The target was a virulence factor domain-containing protein from an Actinomycetes bacterium, possibly just one domain of it: MIRWRDIPAQVIARRGRDTARRLMPESFQEAIDAAAMVAGLTGSDEYAASFRTERRPCGEDLEAEAEAAYQRLLAEWTPEVLRAAVRSGGLREGGAG

The starting design was an 89-residue minibinder: NPKEKKRKRRKRVLAFIEFLDEILEEVEEDKKKGKNKKKSKEEILEEIFEQIKAFFKKNKFDFKEDPELKRIMIVLIKQFLKKVLKVLQ

The predicted pose of the binder on its target:
Amino acid sequence: MIRWRDIPAQVIARRGRDTARRLMPESFQEAIDAAAMVAGLTGSDEYAASFRTERRPCGEDLEAEAEAAYQRLLAEWTPEVLRAAVRSGGLREGGAG
Amino acid sequence: NPKEKKRKRRKRVLAFIEFLDEILEEVEEDKKKGKNKKKSKEEILEEIFEQIKAFFKKNKFDFKEDPELKRIMIVLIKQFLKKVLKVLQ
């Protein structure tokens, strides 16, 4: 999975040359842009440095795995959670801010 | 169109992040299998840079048109190389 700070950007399920992908909705992409502006990172090296990849084992059905992860992230990242993360500069469990 | 340029850059950035992660996974797997015993760190890095150049040519990245994309790619490459060097220790 690819995220910017804590905000999910894209789900990737991969095995060898086979890949299944789910791009998070436009609202997530816009939230990442807005969070970067709040954090003062637009146009800085730290913006690019804040992209993260995470890997975990997945089952044999890459499309089913990608869809399941995508739906779990949609349920976890409600509009309210997204807005809170934007206000904290892309951090889900914002610090003592 | 600023919105279209921003969406195009985002798509390219995400594709490049995935590409770099695929290379890192191959480096990690090759080390576990001992395939890298005959190659120096410098040789492995040279092969990686050729793959990156090929990716840019294949996807027709034009950094003159989008200098911000170039800046982002350089940062991503620097971070990726740090991860590769840790694997090759």

In the starting model, binder helix 1 laid V13, L14 and I17 on a hydrophobic patch formed by target I2 and F51. On one side, binder R7 and R10 paired with acidic target E26, and R10 also with target D33. On the other, binder E18, D21, E25 and E28 met a basic cluster of target R14, R21 and R55. Binder helix 3 rested on target D45, Y47, A48 and A49.

Nothing was measured experimentally; all structures and binding effects were computational predictions. Each trial mutated the template, meaning the best design so far, and was compared with it. Residues belong to the binder unless marked as the target's.

The first trial, R9Y/E18D, changed R9, which had no lasting contact, and E18, which lay against target I12 and salt-bridged target R21. If both were introduced, the prediction ran, binding would weaken greatly. No reliable bound structure emerged, so the cause stayed unclear and the template was kept.

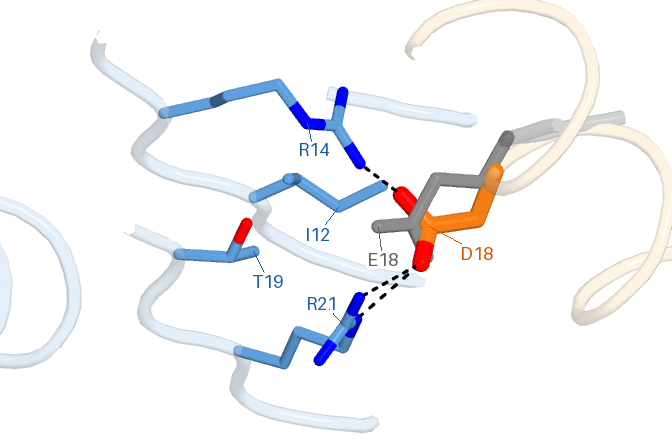
E18D is shown near target I12, R14 and R21, with the old side chain gray, the new one orange and target residues blue. In every panel, a dashed line is a polar contact in that particular model; the text counts only contacts that most of the models share.

I17V/L76Q/Q79D altered I17, on target I2 and F51; L76, grazing target A48; and Q79, hydrogen-bonded to the backbone of target A49. With these in place, predicted binding fell, and they were dropped. The binder's placement was uncertain, though reduced hydrophobic surface may have contributed.

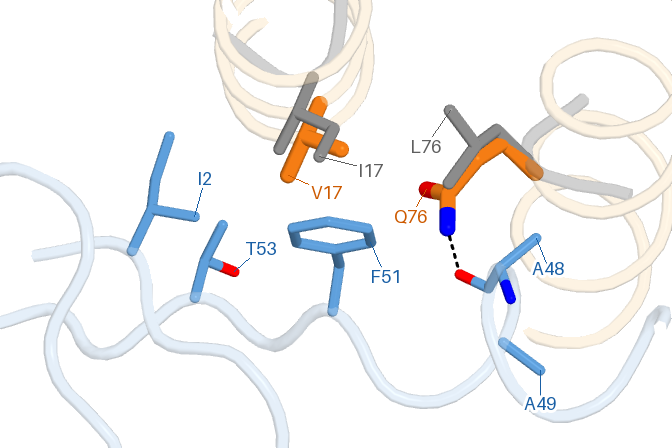
I17V and L76Q are shown with target I2, A48 and F51.

K6H/L76M changed two residues that only brushed the target, at D33 and A48 respectively. The pair probably left the binder binding less tightly, by prediction, and was discarded. The model was too uncertain to explain why.

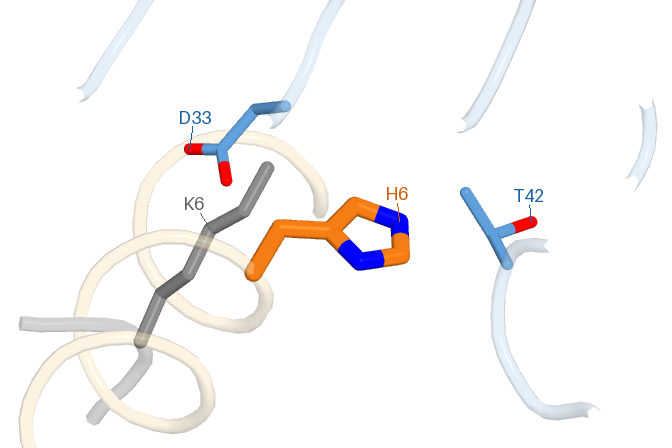
K6H is shown with target D33 and T42.

R9Y/V13A/K53V shortened V13, which sat on target F51, and replaced two residues without stable contacts, R9 and helix 2's K53. On the binder, these put predicted binding up, and the variant became the template. A13 still met target F51, and Y9 grazed target Y47. R10 traded its salt bridge to target E26 for hydrogen bonds to target Q29 and packing against target I32. A smaller residue 13 may have let the helix settle differently, but no mutation was isolated.

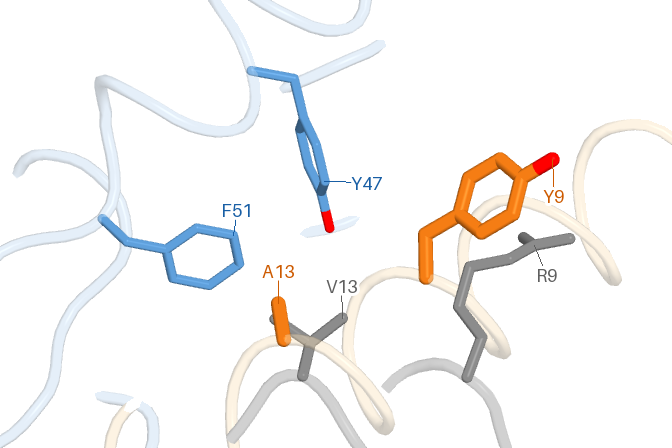
V13A and R9Y are shown with target Y47 and F51.

D21N/E22D changed D21, salt-bridged to target R14 and R55, and E22, which leaned on target R14. The variant showed essentially no change in predicted affinity and was not adopted. N21 hydrogen-bonded to target T53 and D22 paired with target R14, perhaps offsetting the lost bridges.

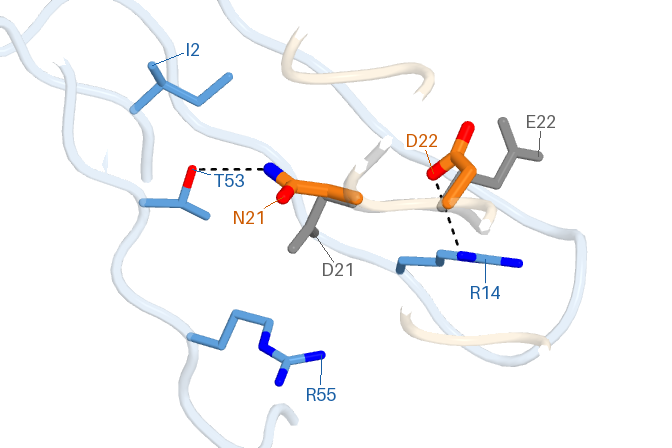
D21N and E22D are shown with target R14, T53 and R55.

K6G/L14P replaced K6, now hydrogen-bonded to the backbone of target L41, and L14, nestled against target I2, A9 and F51. If these went in, binding was expected to weaken sharply, so the template stood. No trustworthy complex resulted. Glycine is flexible and proline lacks a backbone hydrogen-bond donor, so both could have destabilized helix 1.

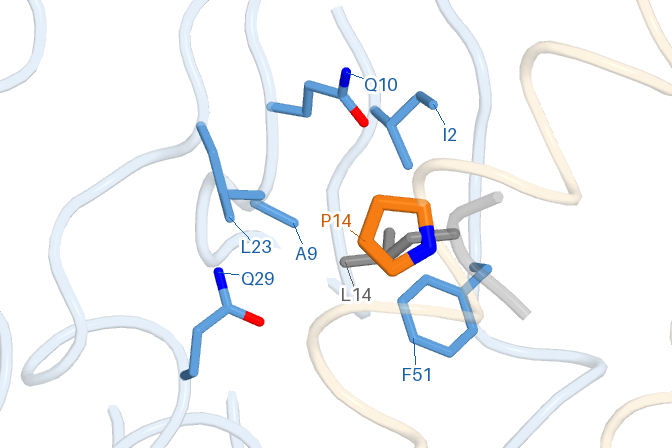
L14P is shown with target I2, A9 and F51.

In helix 3, E68N/L76M changed E68, bonded to the backbone of target S44, and L76, now resting on target A48. With both in place, computed binding fell steeply, and the pair was rejected. The docking was too uncertain to supply a reason. L76M had appeared in two losses, but never alone.

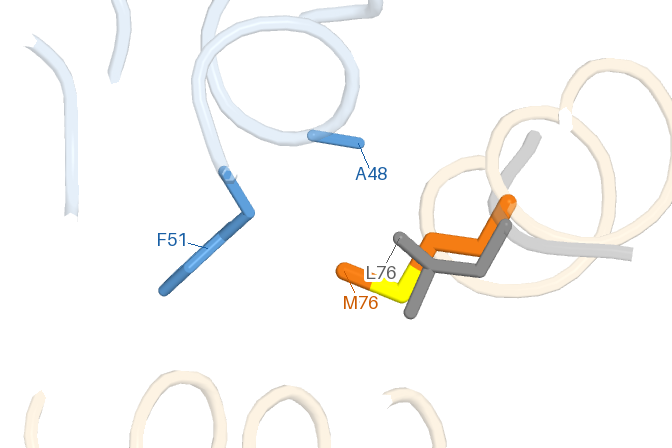
L76M is shown with target A48 and F51.

R10K/E18L/R71H altered R10, engaged with target Q29, I32, D33 and Y47; E18, on target I12 and R21; and R71, hydrogen-bonded to target S44. The set was predicted to leave the binder holding far less tightly and was dropped. New contacts could not be assigned, but lysine offers fewer hydrogen-bonding options than arginine, and leucine cannot form a salt bridge.

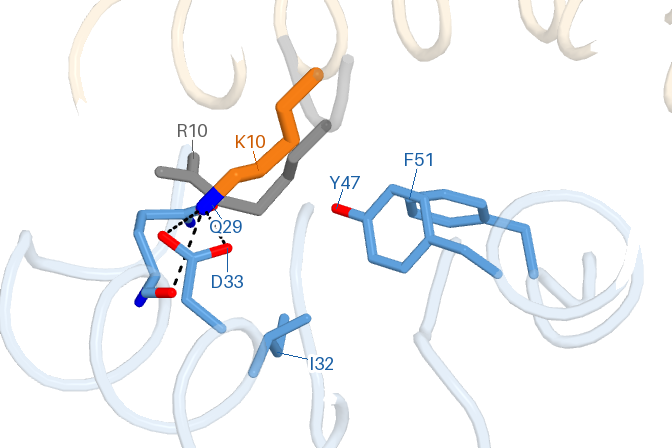
R10K is shown with target Q29, I32, D33 and Y47.

L14F/I17L/V75F reshaped L14 and I17, both on target I2 and F51, and V75, on target D45, A48 and A49. These sent predicted binding far down against the template, which stayed. No dependable arrangement was found; the larger rings may have crowded closely fitted surfaces.

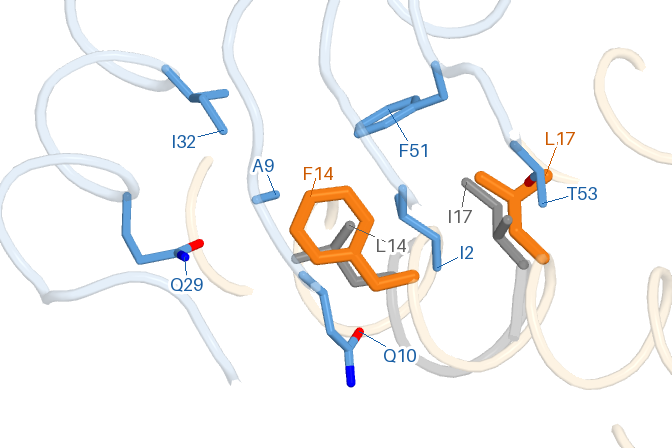
L14F and I17L are shown with target I2, A9 and F51.

E18D/E22Q shortened the acid contacting target I12 and R21 and neutralized the one lying on target R14. The variant gave a gain in predicted affinity and became the template. D18 bridged both target R14 and R21, while Q22 hydrogen-bonded to target R14 and the backbone of target G16. E25 moved its salt bridge from target R14 to R55 and also bonded to that backbone. This richer network plausibly explained the gain. E18D had earlier been part of a large loss, a reminder that a combined result cannot be pinned on each mutation.

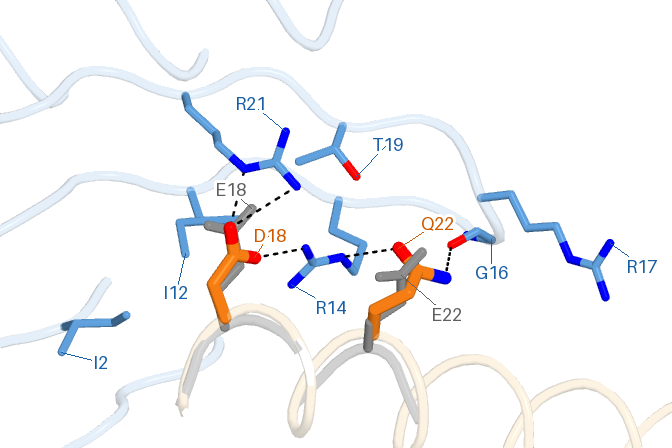
E18D and E22Q are shown with target I12, R14, G16 and R21.

Q22F/E29D replaced the glutamine bonded to target R14 and G16, along with E29, which skimmed target G16. If both were introduced, binding was predicted to weaken, and neither was kept. F22 lay against target R14 and R17, while D29 had no stable contact. The ring's packing apparently did not repay the lost hydrogen bonds.

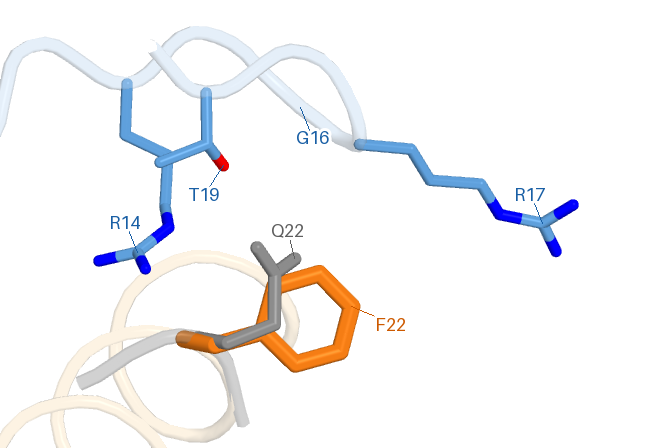
Q22F is shown with target R14, G16 and R17.

D18Q alone replaced the aspartate touching target I12 and bridging target R14 and R21. With it in place, modelled binding fell, so D18 stayed. Q18 hydrogen-bonded to target Q10 instead, suggesting that a neutral amide could not substitute for a negative charge between two arginines.

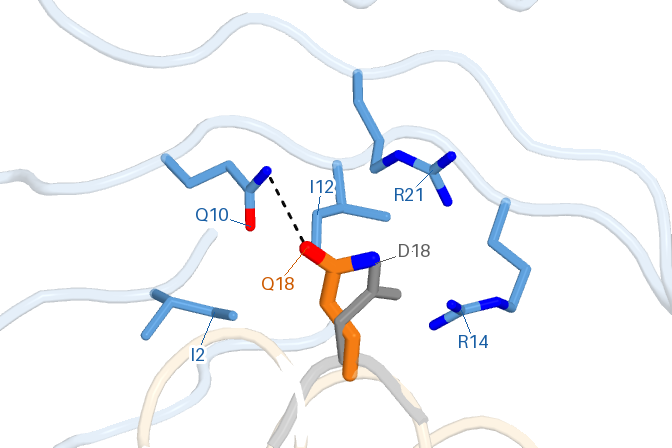
D18Q is shown with target Q10, I12, R14 and R21.

A13L/L24V changed A13, on target F51, and L24, in faint contact with target R55. The computed result was probably a much looser hold, and the template stood. Although no clear complex emerged, crowding by leucine would fit the earlier gain that accompanied a smaller residue 13.

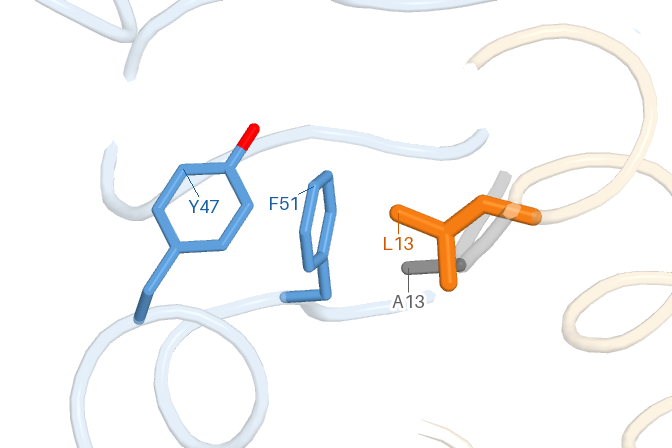
A13L is shown with target Y47 and F51.

S40T/E68I/Q89N changed two loop residues without persistent contacts, plus E68, then lying against target S44. These left predicted binding about flat and were not carried forward. I68 only grazed target S44, suggesting that the glutamate's contact contributed little.

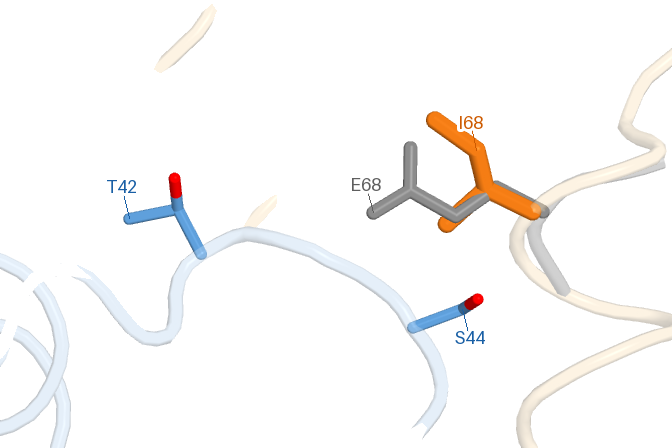
E68I is shown with target T42 and S44.

E29Q/Q79S changed two light contacts, E29 with target G16 and Q79 with target A48, A49 and F51. The variant showed about the same predicted affinity, and the template remained. Q29 still skimmed target G16 while S79 lost contact, so these side chains seemed to matter little here.

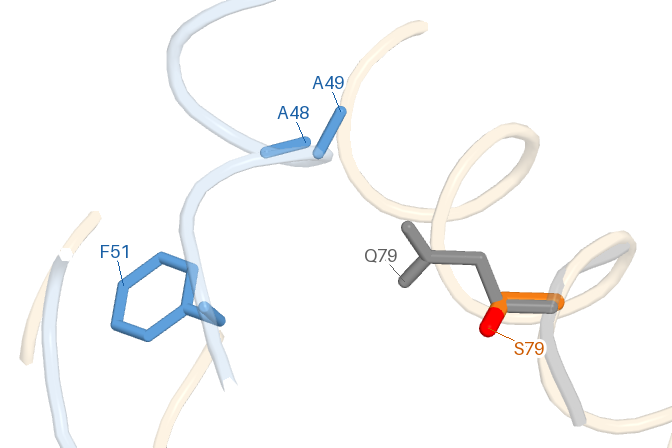
Q79S is shown with target A48, A49 and F51.

L14Y/E26K/Q79I replaced L14, on target I2, A9 and F51; E26, salt-bridged to target R17; and Q79, brushing the surface around target A49. If all three went in, binding was expected to weaken greatly, and they were rejected. Y14 additionally reached target Q10, L23 and Q29, and I79 rested on target A49. However, K26 lost the bridge, and R10 lost part of its hold on target Q29, I32 and D33. Tyrosine may have made its new contacts at R10's expense.

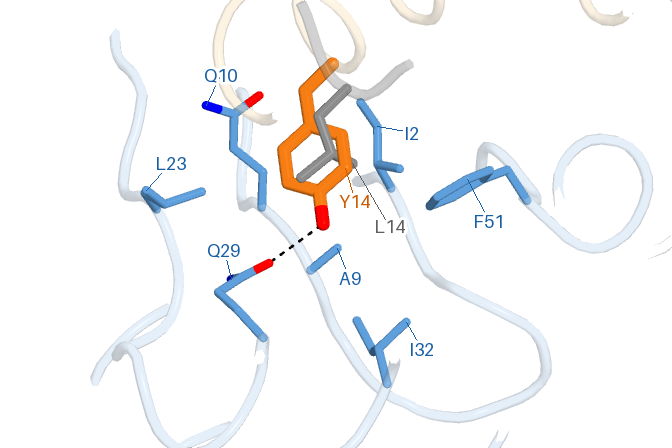
L14Y is shown with target I2, A9, L23, Q29 and F51.

K6M changed a lysine that now only grazed target D33 and Y47. With it in place, predicted binding rose, and the variant became the template. M6 fitted against target D33, T42 and Y47, while E68 gained a bond to the backbone of target G43. The mutation earned the credit alone, probably because a flexible, uncharged side chain packed better there.

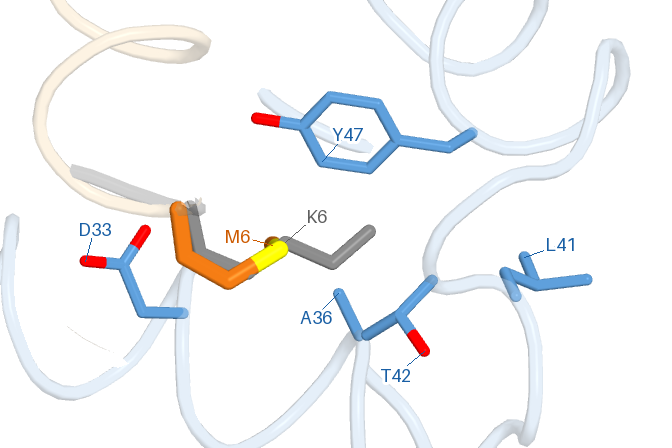
K6M is shown with target D33, T42 and Y47.

L14F/Q22R/E68R altered L14 on the target's hydrophobic patch, Q22 at target R14 and G16, and E68 at target G43. These drove predicted binding far below the template's and were discarded. F14 kept leucine's partners, but I17 lost target I2. R22 brought positive charge close to target R14, and R68 merely brushed target L41 and S44. Repulsion and crowding were both plausible causes.

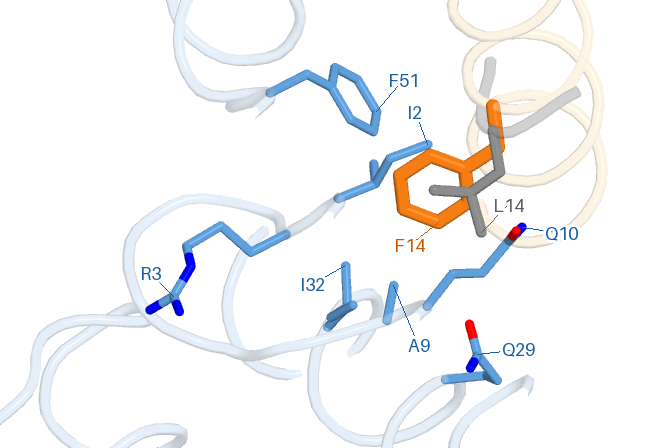
L14F is shown with target I2, A9 and F51.

The best design carried K6M/R9Y/V13A/E18D/E22Q/K53V and was predicted to bind far better than the start, with a confidently modelled interface: NPKEKMRKYRKRALAFIDFLDQILEEVEEDKKKGKNKKKSKEEILEEIFEQIVAFFKKNKFDFKEDPELKRIMIVLIKQFLKKVLKVLQ

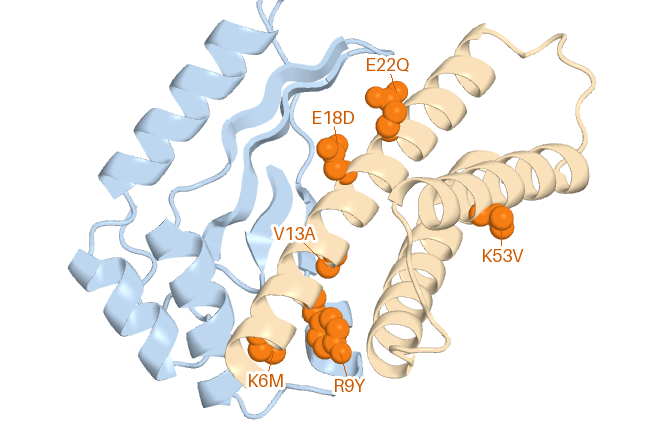
The final complex is shown with the target pale blue, the binder pale orange and side chains that differ from the start as orange spheres.

For this target, the predictions favor a helix with modestly sized hydrophobic residues, A13, L14 and I17, over target I2, A9 and F51. At one end, they favor methionine at 6 against target T42 and Y47, and arginine at 10 engaging target Q29, I32 and D33. At the other, they favor acids at 18, 21, 25 and 28 facing the target's arginines, with a neutral hydrogen-bonding glutamine at 22. Helix 3 adds nonpolar packing around target A48 through I72, V75 and L76, while positions 68 and 79 tolerated some change.

The predictions argue against removing the charge at 18. Less directly, since the evidence came from combined mutations, they also disfavor bulk at 13, aromatic rings or proline at 14, and positive charge beside the target's arginines.